Target, a GntR family transcriptional regulator from Burkholderia: MQAHIETMVGRASESRAPRLAQDWRPDFARIRGHVARAIADQIEEAIRAGVFRPGDRLPSQQAIADSLGFHPNTVHAAFREVARRGLIKGFAGRGTLVLDHSLS

Starting minibinder: SRTLEALARLFIRFAREVRDPGLRRYAIRRIEAISRNAARSGHTGEELLELLLDLLEENGVRFTPAQIAEGRRVAAQ

Computed backbone of the complex, before any changes:
Amino acid sequence: MQAHIETMVGRASESRAPRLAQDWRPDFARIRGHVARAIADQIEEAIRAGVFRPGDRLPSQQAIADSLGFHPNTVHAAFREVARRGLIKGFAGRGTLVLDHSLS
Amino acid sequence: SRTLEALARLFIRFAREVRDPGLRRYAIRRIEAISRNAARSGHTGEELLELLLDLLEENGVRFTPAQIAEGRRVAAQ
């Protein structure tokens, strides 16, 4: 047997997105009211879609507020709601990290 | 959108009456930013009104019932 052709190239490696996680921002187009809840829902959606993995750091609350045009207190309320859902936790000096939320 | 522009102008007029210069400047800049984003995203006037009221009141800008009623009239056009 002279030749062996790889069955697949690069297939598994594209599932990672560490710097994409830091570039992620909520989509203003999907915020139509209930702003803190809408932001929280989009963060949860991103976590469940694998944009953020357990141990990943969310963008800062200030960066999110700047991107959207909302007050940082509004984004803080969204972060508190996502934390109440058990998906994130703040760590002094380390920012807000995604928790291991499920084995389901 | 003519409705979104009219709503933004109305709320900028309200914000100019805010006495604290820092809060006034903040309010005007946020109204402009949010209205621009709403226009790009195809928000309705009623959706923009909701965003403006929630954000500005959370940050200490108070609107009279007459101002809110005017905002609702403009947003419905």

All structures and binding effects here are computed, not measured.

Is the binder variant p.His43Ile predicted to lose or gain affinity relative to the starting design?

Prediction: It loses affinity. In a binder loop, His43 rests against target Phe28, Ala29 and Arg32 and hydrogen-bonds to Arg32 and the Ile31 backbone. Isoleucine's side chain cannot form such bonds, a plausible cause, though the variant has no reliable pose.

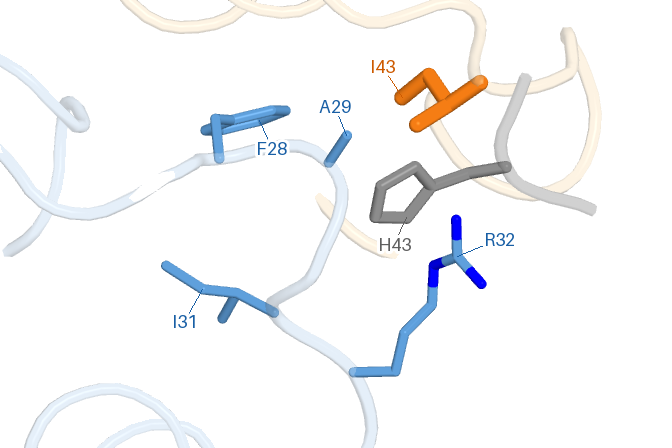
Mutation p.His43Ile, old side chain gray and new orange, with target Phe28, Ala29, Ile31 and Arg32 in blue. In every panel, a dashed line is a polar contact in that particular model; the text goes by what most predictions agree on, which may be fewer bonds.

True or false: compared with the parent, meaning the best design so far, p.Ile34Tyr changes predicted binding very little.

Prediction: False; binding deteriorates. On binder helix 2, Ile34 touches target Phe70. Tyrosine may be too bulky here, but its placement is uncertain.

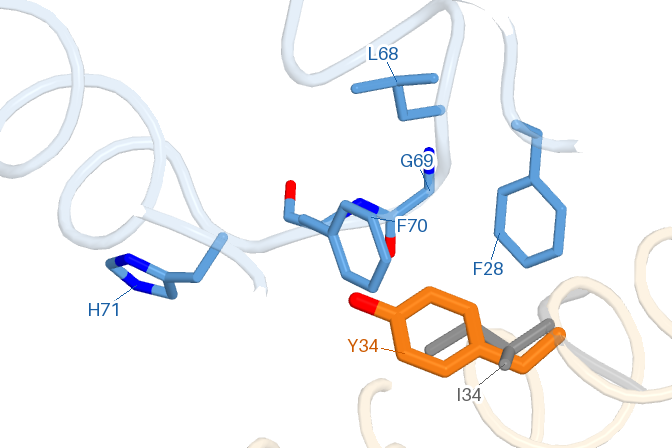
Mutation p.Ile34Tyr, overlaid on the parent's pose, near target Phe28 and Phe70.

Would p.Ile34Glu/p.His43Phe/p.Asn59Gln be a step backward for this binder?

Prediction: Yes, modelled binding worsens greatly. The replaced residues meet target Phe70, the Phe28 to Arg32 loop and His71, respectively. No dependable complex emerges, and the blame cannot be divided.

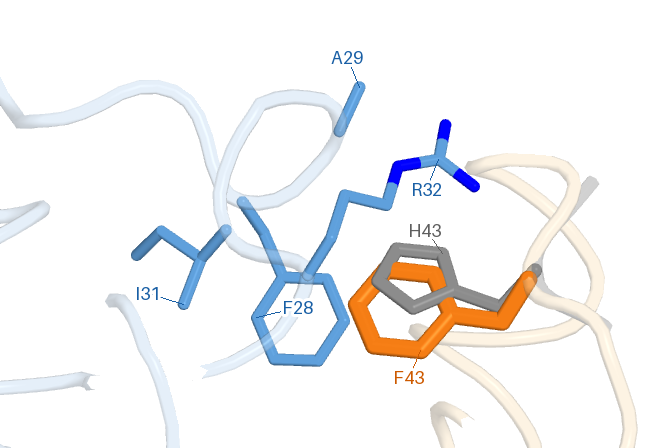
Mutation p.His43Phe, overlaid on the parent's pose, near target Phe28, Ile31 and Arg32.

Does p.Leu55Asp do anything to predicted binding at all?

Prediction: Yes, it strengthens it greatly. On binder helix 3, leucine only leans on target Phe70. Aspartate keeps that contact and hydrogen-bonds to target Thr74 and the His71 backbone, suggesting that this spot favors an acceptor. Binder Arg30 and Asp54 also gain bonds to the target backbone at Gly69 and Val35, respectively. This variant becomes the parent.

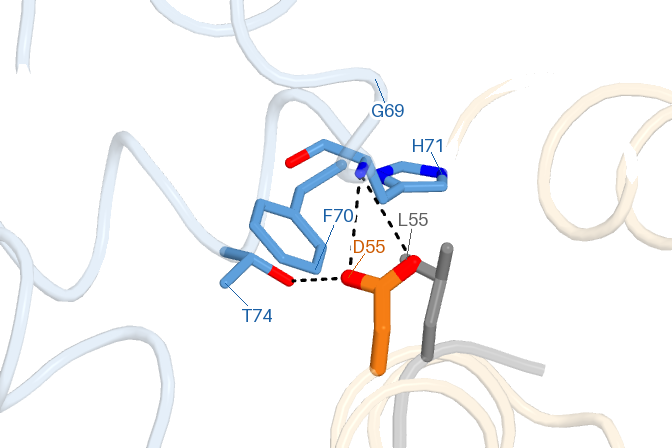
Mutation p.Leu55Asp beside target Phe70, His71 and Thr74.

Does p.Asn37Glu/p.Glu50Leu/p.Asn59Gln lose or gain predicted affinity relative to the parent?

Prediction: It loses affinity. Binder position 37, on helix 2, gives up hydrogen bonds to the target backbone at Ser67 and Leu68, probably because glutamate cannot donate to carbonyls. Position 59 loses its bonds to target His71 and Thr74, while position 50 stays peripheral. Some contacts form elsewhere, and no single mutation is shown to be responsible.

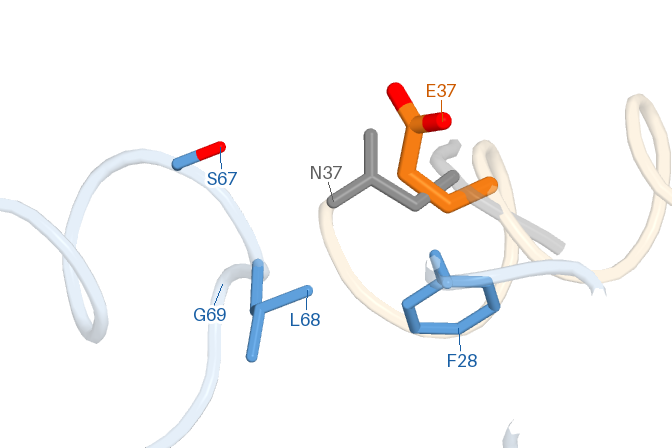
Mutation p.Asn37Glu beside target Phe28, Ser67 and Leu68.

True or false: p.Leu51Gln/p.Asp54Val/p.Asp55Val leaves predicted binding nearly unchanged.

Prediction: False; binding deteriorates sharply. In the parent, Leu51 nestles among target Phe28, Ile31, Arg32 and Phe70, and both aspartates bond to the target backbone. Reversing this nonpolar and polar pattern on helix 3 probably spoils the match, though no trustworthy pose confirms it.

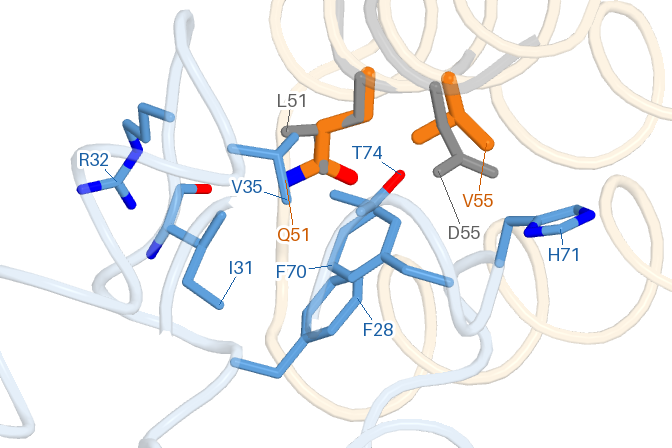
Mutations p.Leu51Gln/p.Asp55Val, overlaid on the parent's pose, near target Phe28, Phe70 and Thr74.

Would p.Glu47Tyr set this binder back?

Prediction: Yes, computed binding is far worse. Binder Glu47, on helix 3, forms a salt bridge with target Arg32. The variant cannot be placed with confidence, but losing that charge pair is a likely contributor.

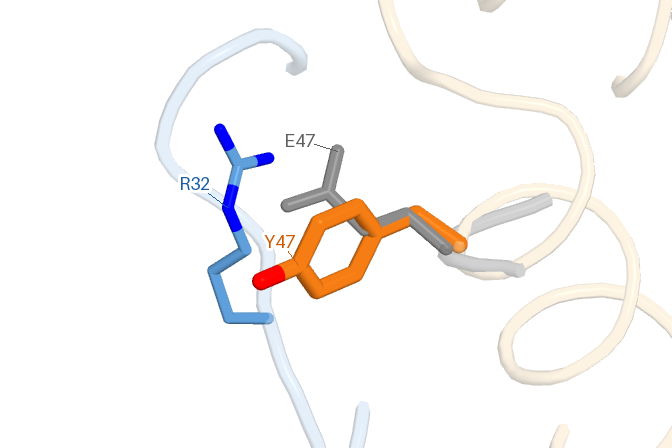
Mutation p.Glu47Tyr beside target Arg32.

Does p.Asp55Val have any effect on modelled binding?

Prediction: Yes, it weakens it greatly. Valine still touches target Phe70 but cannot hydrogen-bond to Thr74 or the His71 backbone. As with the original leucine, nonpolar contact alone seems a poor substitute.

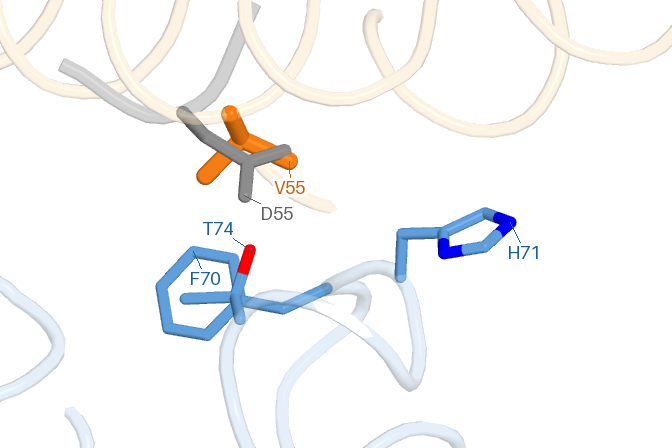
Mutation p.Asp55Val beside target Phe70, His71 and Thr74.

Could you tell me whether p.Asn59Tyr is expected to lose or gain affinity?

Prediction: Neither gain nor loss. This helix 3 position stays against target His71 but drops its hydrogen bonds to His71 and Thr74. Those bonds may be worth little, or the ring may compensate.

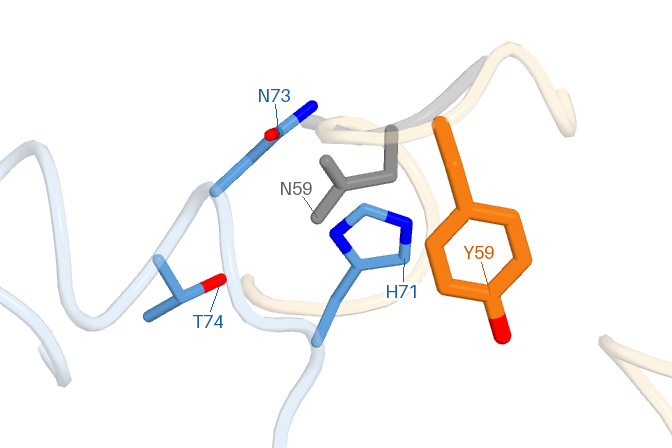
Mutation p.Asn59Tyr beside target His71, Asn73 and Thr74.

True or false: p.Glu47Leu makes very little difference to predicted binding.

Prediction: False; binding deteriorates. Leucine keeps contact with target Arg32 without the salt bridge, and binder His43 loses its bond to the target Ile31 backbone. Together with the tyrosine variant, this suggests that the negative charge matters.

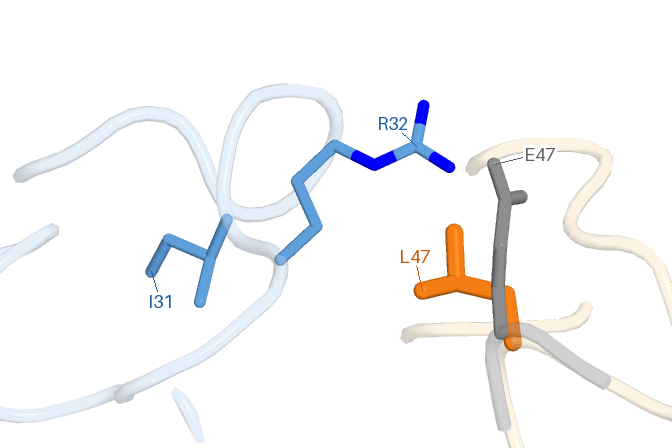
Mutation p.Glu47Leu beside target Ile31 and Arg32.

Would p.Asn59Ser be a step backward?

Prediction: No, a large step forward. Like tyrosine, serine touches target His71 without asparagine's hydrogen bonds, so its own contacts do not explain the gain. Its small size may let neighbors settle: binder Arg30 trades target Gly69 for His71, and the binder's Glu58 backbone bonds to target Asn73. The mutation is carried forward.

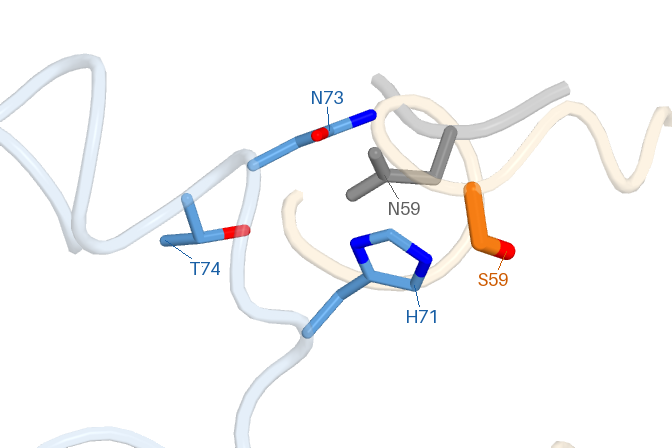
Mutation p.Asn59Ser beside target His71, Asn73 and Thr74.

Does p.Asp54Ser do anything to computed binding?

Prediction: Not really, it's neutral. Serine preserves both the contact with target Val35 and the hydrogen bond to its backbone, so charge appears unnecessary here. The parent keeps Asp54.

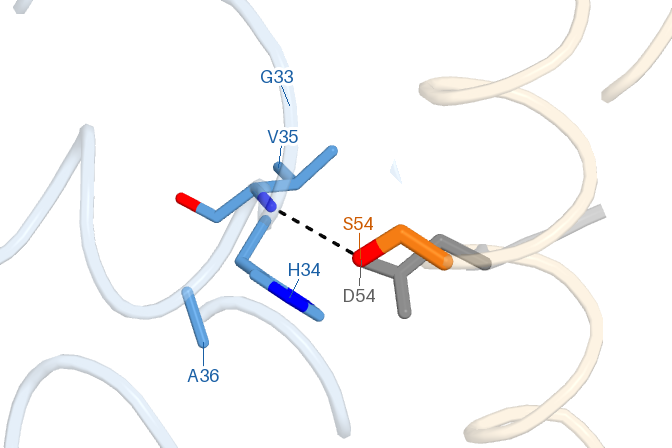
Mutation p.Asp54Ser beside target His34, Val35 and Ala36.

Is p.Tyr26Ser/p.Arg30His/p.Glu58Ala expected to lose or gain affinity against the parent?

Prediction: It gains affinity. On binder helix 2, Ser26 largely withdraws from target His71, while His30 reaches Phe70 as well as His71. Binder Ala58 leaves target Thr74, but its backbone still bonds to Asn73. Binder Ala33 and Ala38 now meet target Gly69 and Phe28, respectively. Smaller side chains may allow a closer fit, though none can be credited alone. All three join the parent.

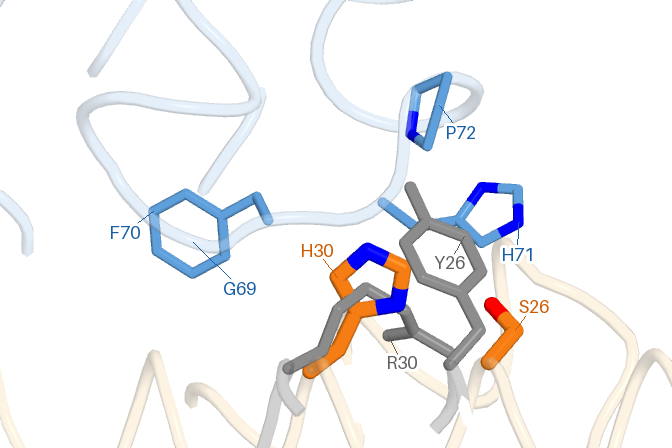
Mutations p.Tyr26Ser/p.Arg30His beside target Gly69, Phe70 and His71.

True or false: p.Ser26Glu/p.His30Arg/p.Asn37Leu hardly alters modelled binding.

Prediction: False; binding deteriorates. Binder Glu26 finds no stable partner, and Arg30 retains the contacts with target Phe70 and His71. Binder Leu37 touches target Phe28 and Leu68 but lacks the hydrogen bond to the Leu68 backbone, a possible cause that this variant does not isolate.

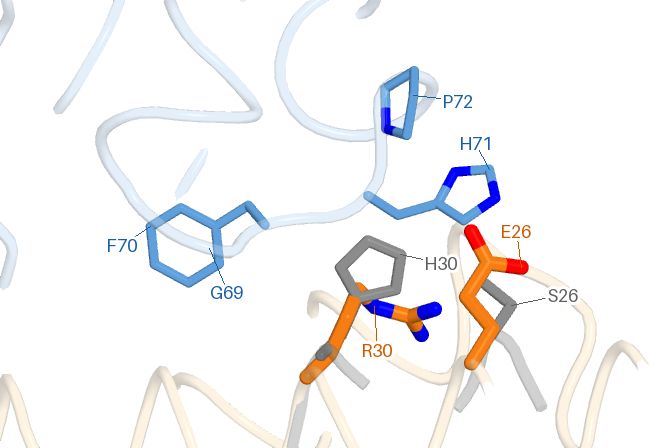
Mutations p.Ser26Glu/p.His30Arg beside target Gly69, Phe70 and His71.

Would p.Ala33Thr/p.Glu50His/p.Asp55Gly be a setback?

Prediction: Yes, expected binding worsens greatly. Binder Thr33 still meets target Gly69, and His50 only grazes target Arg32. Binder Gly55 forfeits the bonds to target His71 and Thr74 and may loosen its helix. Given p.Asp55Val, it is the likeliest culprit.

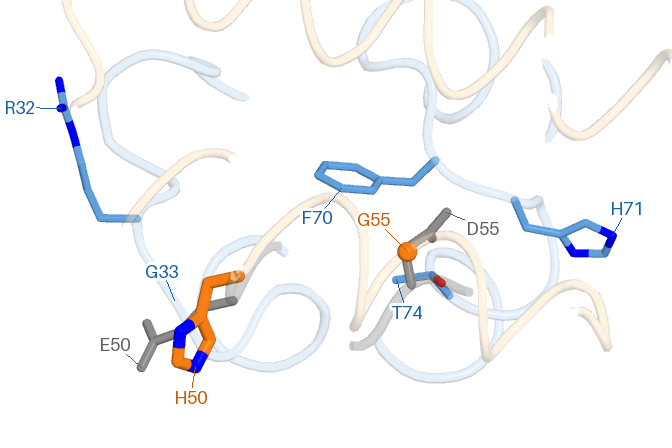
Mutations p.Glu50His/p.Asp55Gly beside target Arg32, His71 and Thr74.

Does p.His30Tyr/p.Ile34Thr/p.Asp55Val affect predicted binding at all?

Prediction: Yes, it weakens it severely. Binder Tyr30 adds contact with target Gly69, but Thr34 scarcely reaches target Phe70, and Val55 again lacks aspartate's hydrogen bonds. That last mutation is very costly alone in an earlier parent and could explain much of the loss.

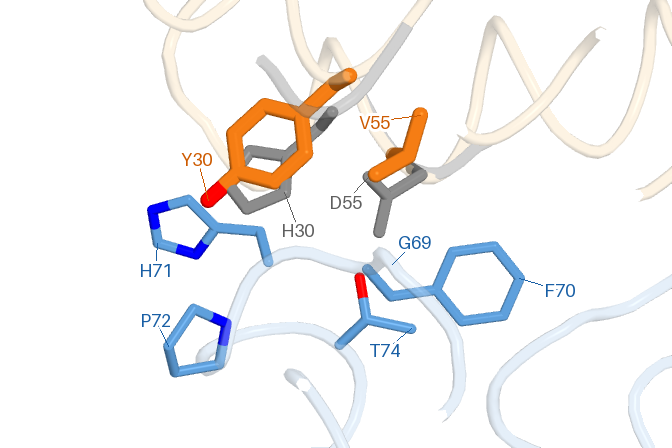
Mutations p.His30Tyr/p.Asp55Val beside target Phe70, His71 and Thr74.

Does p.His30Leu/p.Asn37Glu/p.Asp54Gly lose or gain computed affinity?

Prediction: It loses a great deal. In the parent, His30 lies against target Phe70 and His71, while binder Asn37 and Asp54 bond to the target backbone at Leu68 and Val35. Neither glutamate nor glycine is likely to reproduce its predecessor's bond, but without a credible pose this remains conjecture.

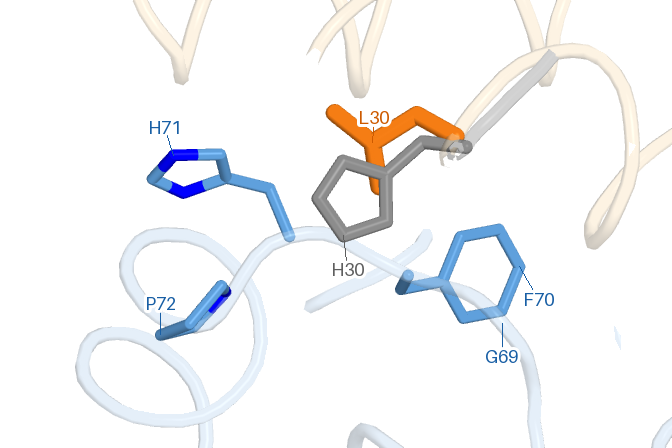
Mutation p.His30Leu, overlaid on the parent's pose, near target Phe70 and His71.

The best design overall carries p.Tyr26Ser/p.Arg30His/p.Leu55Asp/p.Glu58Ala/p.Asn59Ser. Its interface is modelled with confidence, and it is predicted to bind far better than the start.

Final sequence: SRTLEALARLFIRFAREVRDPGLRRSAIRHIEAISRNAARSGHTGEELLELLLDDLEASGVRFTPAQIAEGRRVAAQ

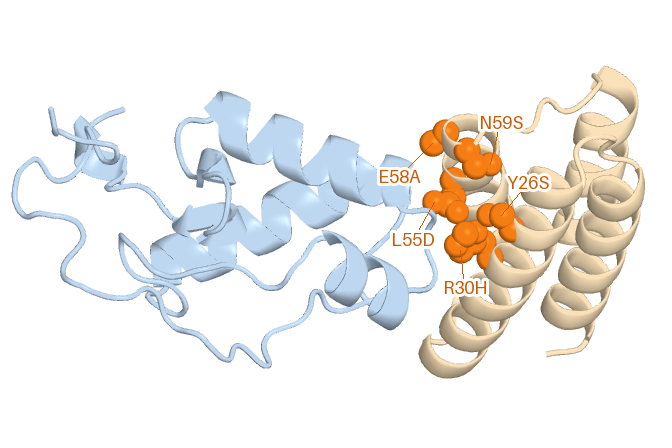
The final complex, target pale blue and binder pale orange, with side chains that differ from the start as orange spheres.

The predictions favor a binder that combines nonpolar packing with hydrogen bonds to this target's backbone. On binder helix 3, they call for aspartate at 55 to engage target His71 and Thr74, a negative charge at 47 opposite target Arg32, and a small serine at 59. At 54, either aspartate or serine serves target Val35. In the binder loop, His43 offers both a ring and a bond to the target Ile31 backbone, while on helix 2, Ile34 suits target Phe70.

Less firmly, since the evidence comes from combined mutations, they favor binder Leu51 against target Phe28 and Ile31, a hydrogen-bond donor such as asparagine at 37, and the set of Ser26, His30 and Ala58. They advise against nonpolar residues at 55, uncharged replacements at 47, tyrosine at 34, and side chains that surrender the hydrogen bonds made by positions 37 and 43.